Editing a nanobody against a Bacillales alcohol dehydrogenase

The target is a class IV alcohol dehydrogenase from Bacillales: MTNVISVEELIKNKVKYEKSDDKIITATLAVPSINGNVKLSFTKNDIHDFHDTTKNIDPNLPKNEADELYGNAGYNLVYSIVAEPNLRNKELQEAYGCKEPFEIVKKIFEEGETGDIMDFAFTKAGFKNGKVVEVEDLKN

The starting nanobody, numbered sequentially along its chain, is: QVQLVESGGGLVQPGGRLRLSCAASGFTSFFYLVQWYRQSPGTERELVAAIYFDGSSTDYGDSVKGRFTISRDNAKTTVYLEMNSLKPEDTATYYCSARRFGRYYWGRGTQVTVSS

Predicted starting complex, target first:
Amino acid sequence: MTNVISVEELIKNKVKYEKSDDKIITATLAVPSINGNVKLSFTKNDIHDFHDTTKNIDPNLPKNEADELYGNAGYNLVYSIVAEPNLRNKELQEAYGCKEPFEIVKKIFEEGETGDIMDFAFTKAGFKNGKVVEVEDLKN
Amino acid sequence: QVQLVESGGGLVQPGGRLRLSCAASGFTSFFYLVQWYRQSPGTERELVAAIYFDGSSTDYGDSVKGRFTISRDNAKTTVYLEMNSLKPEDTATYYCSARRFGRYYWGRGTQVTVSS
């Protein structure tokens, strides 16, 4: 990257550069334990909702209660951002004996896969972006 | 297997400072919440500080607010607890914990002793 970005480039490519919490992020991820892919569709607001939920958890709760609340927040996030397969499908929910809708995530994904999907979503939403660095003028 | 390793504990005089470190080994995944707890013999574990995945959202226990600062390195692989204006009441074993989704990892702890 050798050039200062131009006003014309920023204007011409507004859709590319404009940041918005409502911008839809999509991706297709391979999930080994089900030998298949899932498609994500979500926005930065899904990540904000997860953060708001976890920040409201009482930091002094006993470990077991805290584990459940943080775990459920994570399952709900993945439940919300996986668009295909349709995890809200009632026949699917019934087949796996789900009492709460997000339980389908617990039943079809390994814990590690759930965490990997969350890590991916955080990264794509900009919470693990590259860093701003000073550009050296010359490499002689 | 993930292991959390605390370091930086030791003996320090009242009013002194220490920096604790918490590093994950064998695992480079993102932890969305990292916490420091402390415990003295015969007491329940208490929250000291927490830092969230955004690196800027933090929480502190009332007894350490204003004196301790939790932070992450730029690579987000190490979490620090800067402890200033240490008091004898801060004497405890300090534990790092990290949460990646539904998994909760604990370190073995590092001893901090504040005594003249």
């Amino acid at each position: 990257m050798t050039n200062v970005i131009s006003v014309e480039e920023l204007i011409k490519n507004k859709v590319k550069y404009e940041k918005s919490d409502d911008k839809i992020i999509t991706a297709t991820l391979a999930v080994p334990s089900i030998n298949g892919n899932v498609k994500l569709s979500f926005t930065k607001n899904d990540i904000h909702d997860f953060h708001d939920t976890t920040k409201n958890i009482d930091p002094n709760l006993p470990k077991n209660e805290a584990d459940e609340l943080y775990g459920n927040a994570g399952y709900n996030l993945v439940y919300s951002i996986v668009a295909e397969p349709n995890l809200r499908n009632k026949e699917l929910q019934e087949a796996y004996g789900c009492k709460e809708p997000f339980e389908i995530v617990k039943k079809i994904f390994e814990e590690g896969e759930t965490g990997d999907i969350m890590d991916f979503a955080f990264t794509k939403a900009g919470f693990k972006n590259g860093k701003v660095v000073e550009v050296e003028d010359l490499k002689n | 297997q993930v292991q959390l390793v605390e370091s930086g504990g030791g003996l320090v005089q009242p009013g002194g400072r220490l920096r604790l470190s918490c590093a994950a080994s064998g695992f480079t995944s993102f932890f969305y919440l990292v916490q420091w707890y402390r415990q003295s013999p015969g007491t329940e574990r208490e929250l000291v500080a927490a830092i969230y995945f955004d690196g800027s959202s933090t929480d502190y226990g009332d007894s350490v607010k204003g004196r301790f600062t939790i932070s992450r390195d730029n690579a987000k692989t190490t979490v620090y607890l800067e402890m200033n204006s240490l008091k004898p009441e801060d004497t405890a074993t300090y534990y790092c914990s990290a949460r990646r989704f539904g998994r909760y990892y604990w370190g073995r702890g590092t001893q901090v002793t504040v005594s003249s």

All structures and outcomes here come from computational prediction and scoring of the interface, and none has been confirmed by experiment.

Problem: What does L33F/F53A do to the starting design, our first baseline? Binder L33 in CDR1 touches target Y70, while binder F53 in CDR2 rests against target I47, H51 and F127.

Solution: The variant is far inferior by the score, and the prediction cannot place it reliably. Alanine probably leaves a largely hydrophobic patch uncovered, though the bigger side chain at 33 may also crowd the interface.

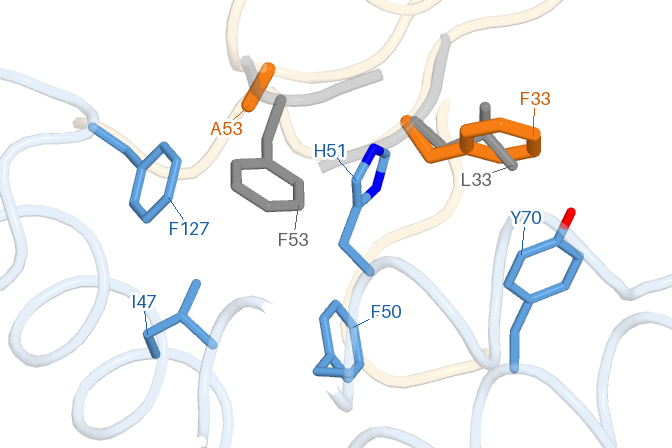
L33F/F53A overlaid on the baseline pose near target I47, H51, Y70 and F127, with old side chains gray, new ones orange and target residues blue. Throughout, dashed lines are the polar contacts of just the one model drawn; the text goes by what most predictions agree on, which may be fewer bonds.

Problem: How does Y32L/F53L fare? Binder Y32 in CDR1 lies against target F50 and Y70, and binder F53 covers target I47, H51 and F127.

Solution: It underperforms badly in silico, with no dependable binding geometry. Leucine is hydrophobic too, so the size and flat shape of a ring may matter at one or both positions.

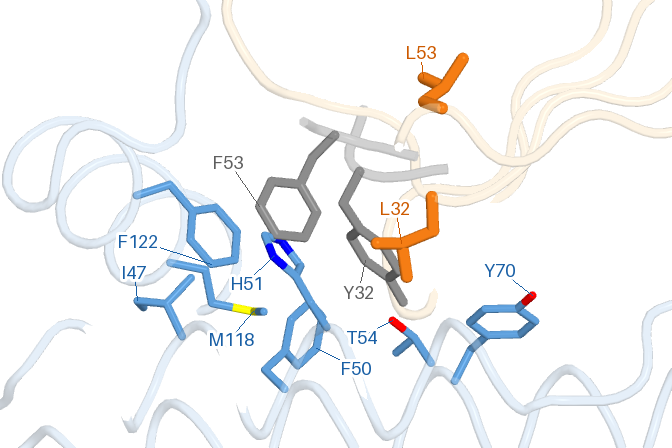
Y32L/F53L beside target I47, F50, H51 and Y70.

Problem: What happens when D54F/D59N removes two negative charges from CDR2? Binder D54 only grazes target H51, as binder D59 does target K55.

Solution: The pair is expected to reduce affinity sharply, and no convincing complex emerges. Such light original contacts do not explain a loss this large.

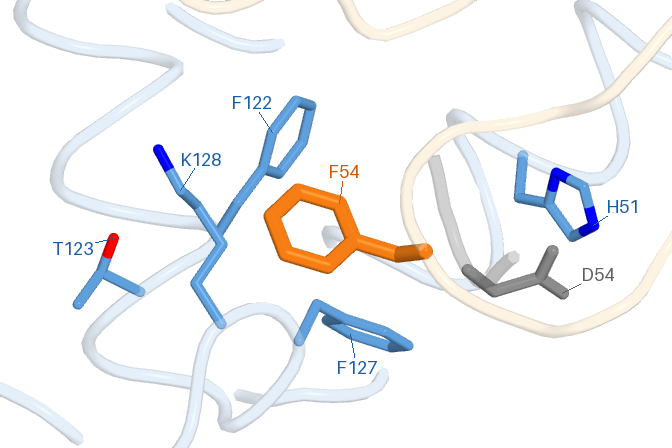
D54F overlaid on the baseline pose, near target H51, F122, F127 and K128.

Problem: What comes of F30K/Y32W in CDR1? Binder F30 leans on target F122 and K128, and binder Y32 on target F50 and Y70.

Solution: By the score this variant is much inferior, and its placement is uncertain. Lysine may be repelled by target K128, or tryptophan may be too bulky for the tyrosine's space.

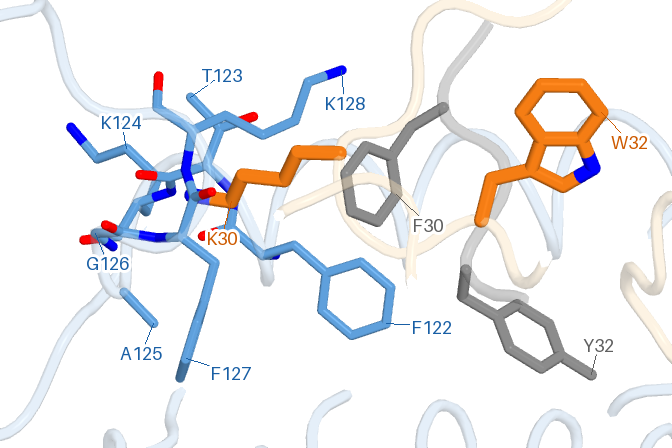
F30K/Y32W overlaid on the baseline pose, beside the target stretch from F122 to K128.

Problem: How does the more polar pair F30Y/F53Q compare? Binder F30 meets target F122 and K128, while binder F53 meets target I47, H51 and F127.

Solution: A large drop in affinity is expected, and the model finds no trustworthy arrangement. Glutamine seems a poor substitute for a ring on this patch, although the added hydroxyl at 30 could share the blame.

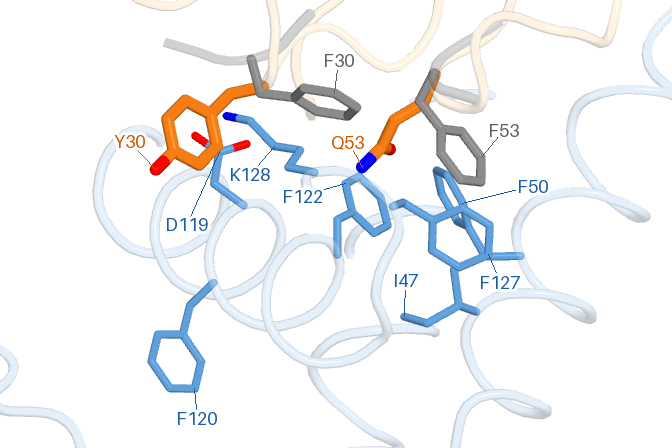
F30Y/F53Q overlaid on the baseline pose, with target I47, F122, F127 and K128.

Problem: What does R100Y/F101T do in CDR3? Binder R100 touches target G115 and forms salt bridges with target D116 and D119. Binder F101 nestles among target G71, G74, Y75, E111, T114, G115 and M118.

Solution: The variant underperforms by a wide margin in silico, and its contacts cannot be read with confidence. It gives up both a charge that complements two aspartates and a large hydrophobic side chain, and either loss could be costly.

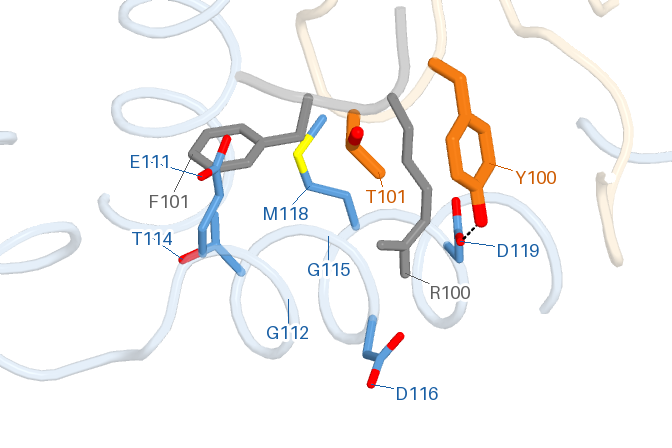
R100Y/F101T facing target T114, G115, D116, M118 and D119.

Problem: And D54E/R100I? Binder D54 brushes target H51, while binder R100 lies over target G115 and pairs with target D116 and D119.

Solution: This is also far inferior by the score, with no reliable placement. Isoleucine cannot form salt bridges, which seems a likelier cause than a slightly longer acid at 54, though the edits are not separated.

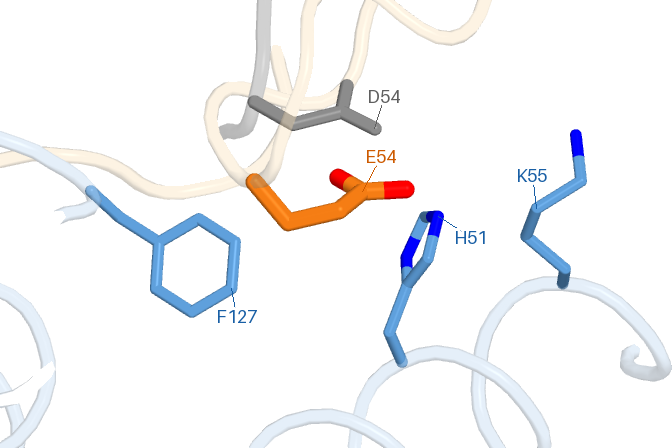
D54E overlaid on the baseline pose, near target H51, K55 and F127.

Problem: What is the effect of Y52E/R103H? Binder Y52 in CDR2 sits against target H51, T54 and K55, whereas binder R103 in CDR3 has no consistent partner.

Solution: It is expected to reduce affinity greatly, and the modelled complex is too uncertain to interpret. Glutamate could in principle attract target K55, but the tyrosine's broad packing surface may be worth more. A cost from R103H remains possible.

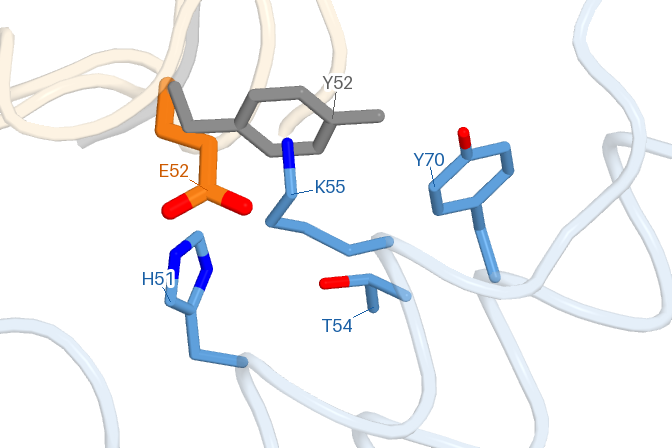
Y52E overlaid on the baseline pose, with target H51, T54, K55 and Y70.

Problem: Where does F30L/D59N land? Binder F30 contacts target F122 and K128, and binder D59 just reaches target K55.

Solution: It outperforms the start in silico and becomes the baseline. Binder L30 touches target F122 and F127, while binder N59 has no regular contact. Hydrogen bonds appear from the binder's T28 backbone to target K128, binder S29 to target D119, and binder Y32 to the target's H51 backbone. Binder L33 and L47 lose target Y70 and P59, respectively. CDR1 may be settling more favorably, but neither edit can claim the gain alone. Tolerance of D59N here casts suspicion on D54F earlier.

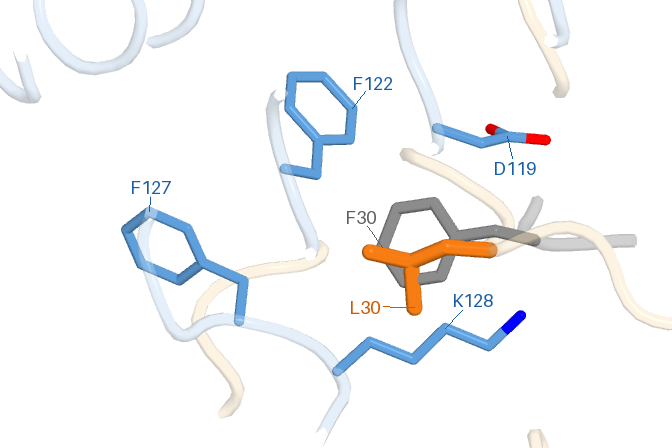
F30L beside target D119, F122, F127 and K128.

Problem: What does F101L/G102E do to this baseline? Binder F101 contacts target G71, G74, Y75, E111, T114 and M118, and its CDR3 neighbor G102 skims target D67 and G71.

Solution: The variant is superior by the score, so both edits carry forward. Binder L101 keeps target G74, Y75, T114 and M118. Binder E102 rests against target D67 and Y75 and hydrogen bonds to that tyrosine. Elsewhere, binder D54 gains a hydrogen bond to target H51, and binder L30 leaves target F127. The glutamate's contacts may outweigh its closeness to the like-charged target E111, with leucine preserving the hydrophobic fit.

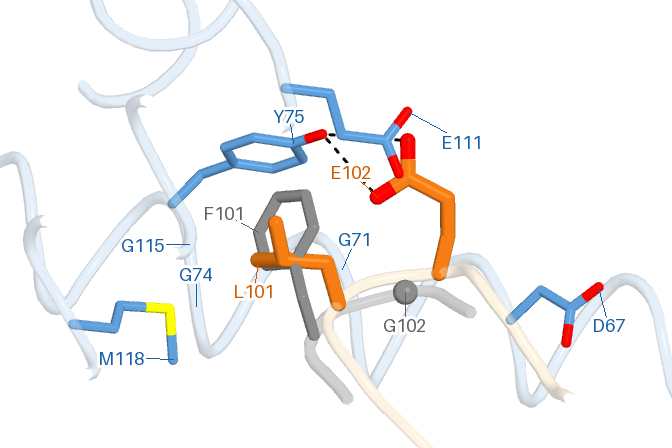
F101L/G102E among target D67, Y75, E111 and M118.

Problem: How about L30F/Y104Q, which restores the original ring at 30? In the baseline, binder L30 touches target F122 and K128, and its backbone hydrogen bonds to target D119. Binder Y104 in CDR3 now has no stable contact.

Solution: The pair is expected to enhance affinity and forms the new baseline. Binder F30 keeps the leucine's contacts, and binder Q104 lightly brushes target K63 and D67. Binder Y32 gains target F122, while binder T28 loses its hydrogen bond. These small shifts do not clearly explain the gain or show which edit supplies it.

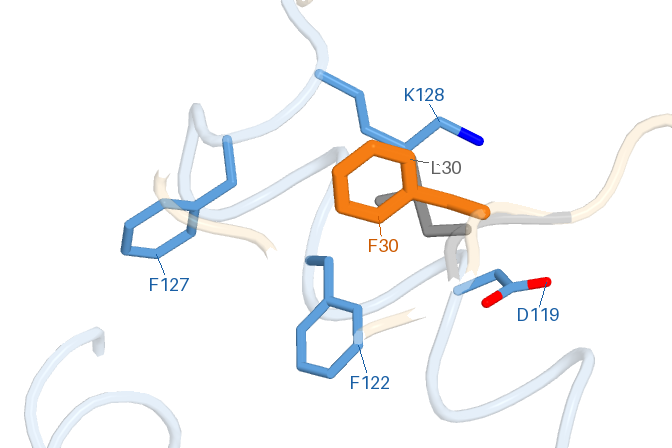
L30F beside target D119, F122, F127 and K128.

Problem: What follows from R99F/L101I? Binder R99 in CDR3 forms a salt bridge with target D67 and lies along target Y70. Binder L101 touches target G74, Y75, E111, T114 and M118.

Solution: In silico, the variant underperforms heavily. Binder F99 still touches target D67 and Y70, but the salt bridge is gone. Binder I101 keeps the leucine's partners and adds target G115, while binder D54 and E102 lose target F127 and D67, respectively. The missing charge pair is the likelier cause, though isoleucine's branching may contribute.

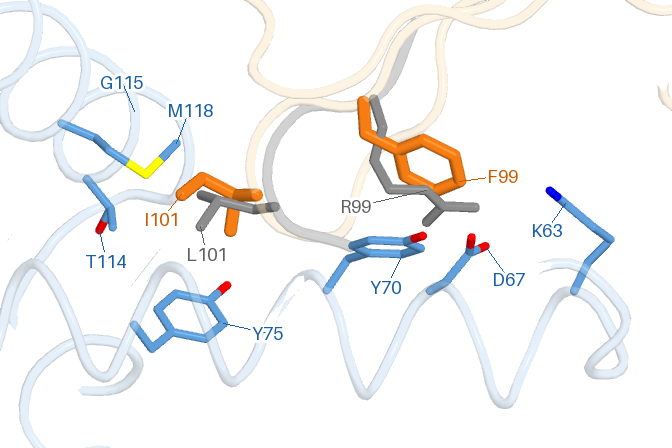
R99F/L101I with target D67, Y70, Y75, T114 and M118.

Problem: How does Y52K/L101M compare? Binder Y52 rests on target H51 and K55, and binder L101 occupies the pocket around target Y75 and M118.

Solution: It is far inferior by the score. Binder K52 touches target K55 and hydrogen bonds to target Y70 and the backbones of target T54 and I57. Binder M101 keeps the pocket contacts except target E111. Binder Q35 bonds to the target's P59 backbone, and binder R99 reaches target A66. However, binder F53 loses target I47, binder D54 loses target F127, and binder S57 loses its hydrogen bond to target H51. The new polar contacts apparently cannot compensate for a disturbed CDR2.

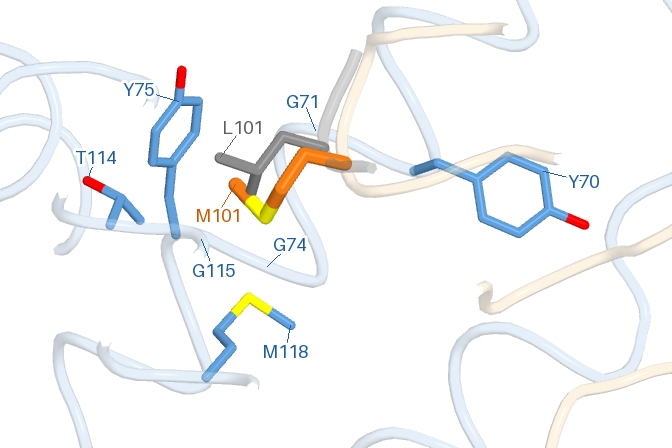
L101M among target G74, Y75, T114 and M118.

Problem: What does F53Y/R100H change? Binder F53 covers target I47, H51 and F127. Binder R100 pairs with target D116 and D119, and also touches target G115 and hydrogen bonds to its backbone.

Solution: This variant is expected to reduce affinity. Binder Y53 keeps the same partners, but binder H100 retains only the packing against target G115. Histidine is shorter and mostly neutral, so the lost salt bridges and hydrogen bond plausibly account for the decline.

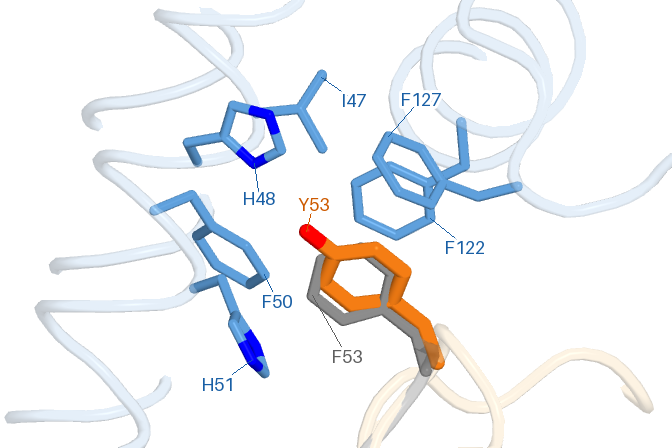
F53Y against target I47, H51 and F127.

Problem: What happens with D54K/L101V? Binder D54 touches target F127, and binder L101 contacts target G74, Y75, E111, T114 and M118.

Solution: The variant is about level by the score, and the baseline stays. Binder K54 hydrogen bonds to target H48 and touches target H51 and F127. Binder V101 loses target G74 and M118, and binder E102 no longer packs against target Y75. Gains at 54 may offset a less filled pocket, or both edits may be nearly neutral.

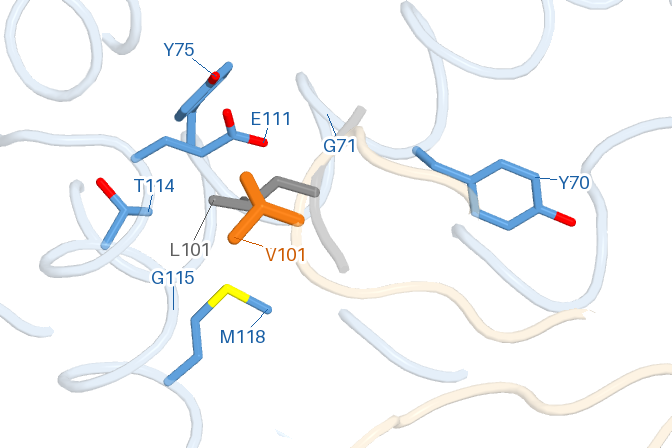
L101V near target Y75, E111, T114 and M118.

Problem: How does Y52E/L101Q fare? Binder Y52 lies against target H51 and K55, while binder L101 sits among target G74, Y75, E111, T114 and M118.

Solution: It underperforms severely in silico and cannot be positioned with any certainty. This echoes the earlier Y52E variant, although a polar amide in the leucine's pocket could add its own penalty.

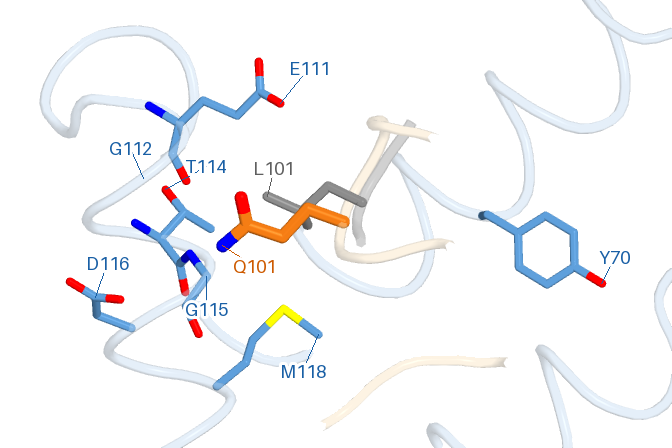
L101Q overlaid on the baseline pose, near target E111, T114, G115 and M118.

Problem: What results from R100H/L101Y? Binder R100 engages target G115, D116 and D119, next to binder L101 in the pocket lined by target Y75, T114 and M118.

Solution: The variant is inferior by the score. Binder H100 touches and hydrogen bonds to target D119 but makes no salt bridges. Binder Y101 shifts to target F50, M118 and F122 and also bonds to target D119. Binder Y32 gains hydrogen bonds to target H51 and T54 but loses target M118, while binder D54 and E102 lose target F127 and D67, respectively. The added bonds probably cannot replace the charge pairing and original pocket fit.

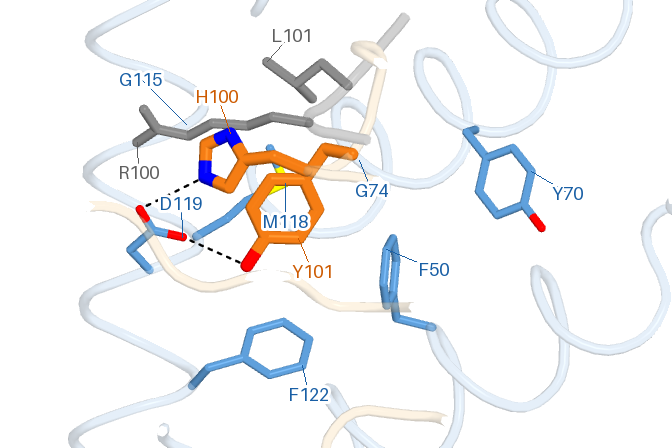
R100H/L101Y with target F50, G115, M118, D119 and F122.

The best design overall carries D59N/F101L/G102E/Y104Q, with binder position 30 back at phenylalanine. It is far superior to the start by the score, and its interface is predicted with moderate confidence.

Its sequence is: QVQLVESGGGLVQPGGRLRLSCAASGFTSFFYLVQWYRQSPGTERELVAAIYFDGSSTNYGDSVKGRFTISRDNAKTTVYLEMNSLKPEDTATYYCSARRLERQYWGRGTQVTVSS

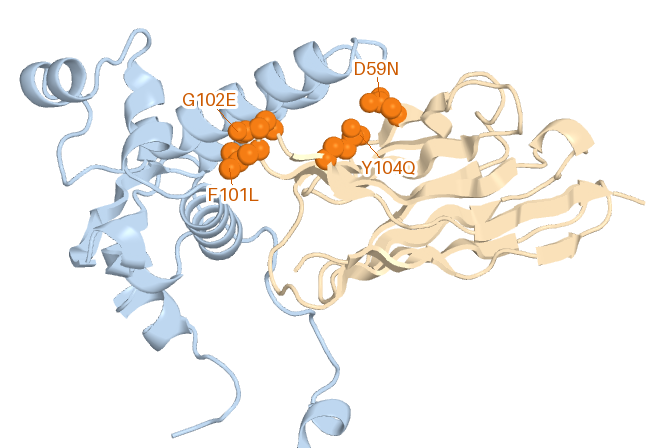
The whole final complex, with the target pale blue, the binder pale orange and the side chains changed by D59N/F101L/G102E/Y104Q as orange spheres.

The predictions favor a binder that lays aromatic side chains across this mostly helical site. Binder Y32 covers target F50, Y70, M118 and F122, binder Y52 covers target H51 and K55, and binder F53 covers target I47, H51 and F127. Binder position 30 accepts phenylalanine or leucine against target F122.

In CDR3, they favor arginines at 99 and 100, the first facing target D67 and the second target D116 and D119. Binder R103 adds a salt bridge to target E111 in the final model. Leucine at binder 101 suits the pocket by target Y75 and M118 when paired with a glutamate at 102 that bonds to that tyrosine.

Because the edits come in pairs, each of these preferences is an inference. Still, the predictions argue against removing the rings at binder 32, 52 or 53, giving up the arginines at 99 or 100, or putting a polar side chain at 101, even when new hydrogen bonds appear in exchange.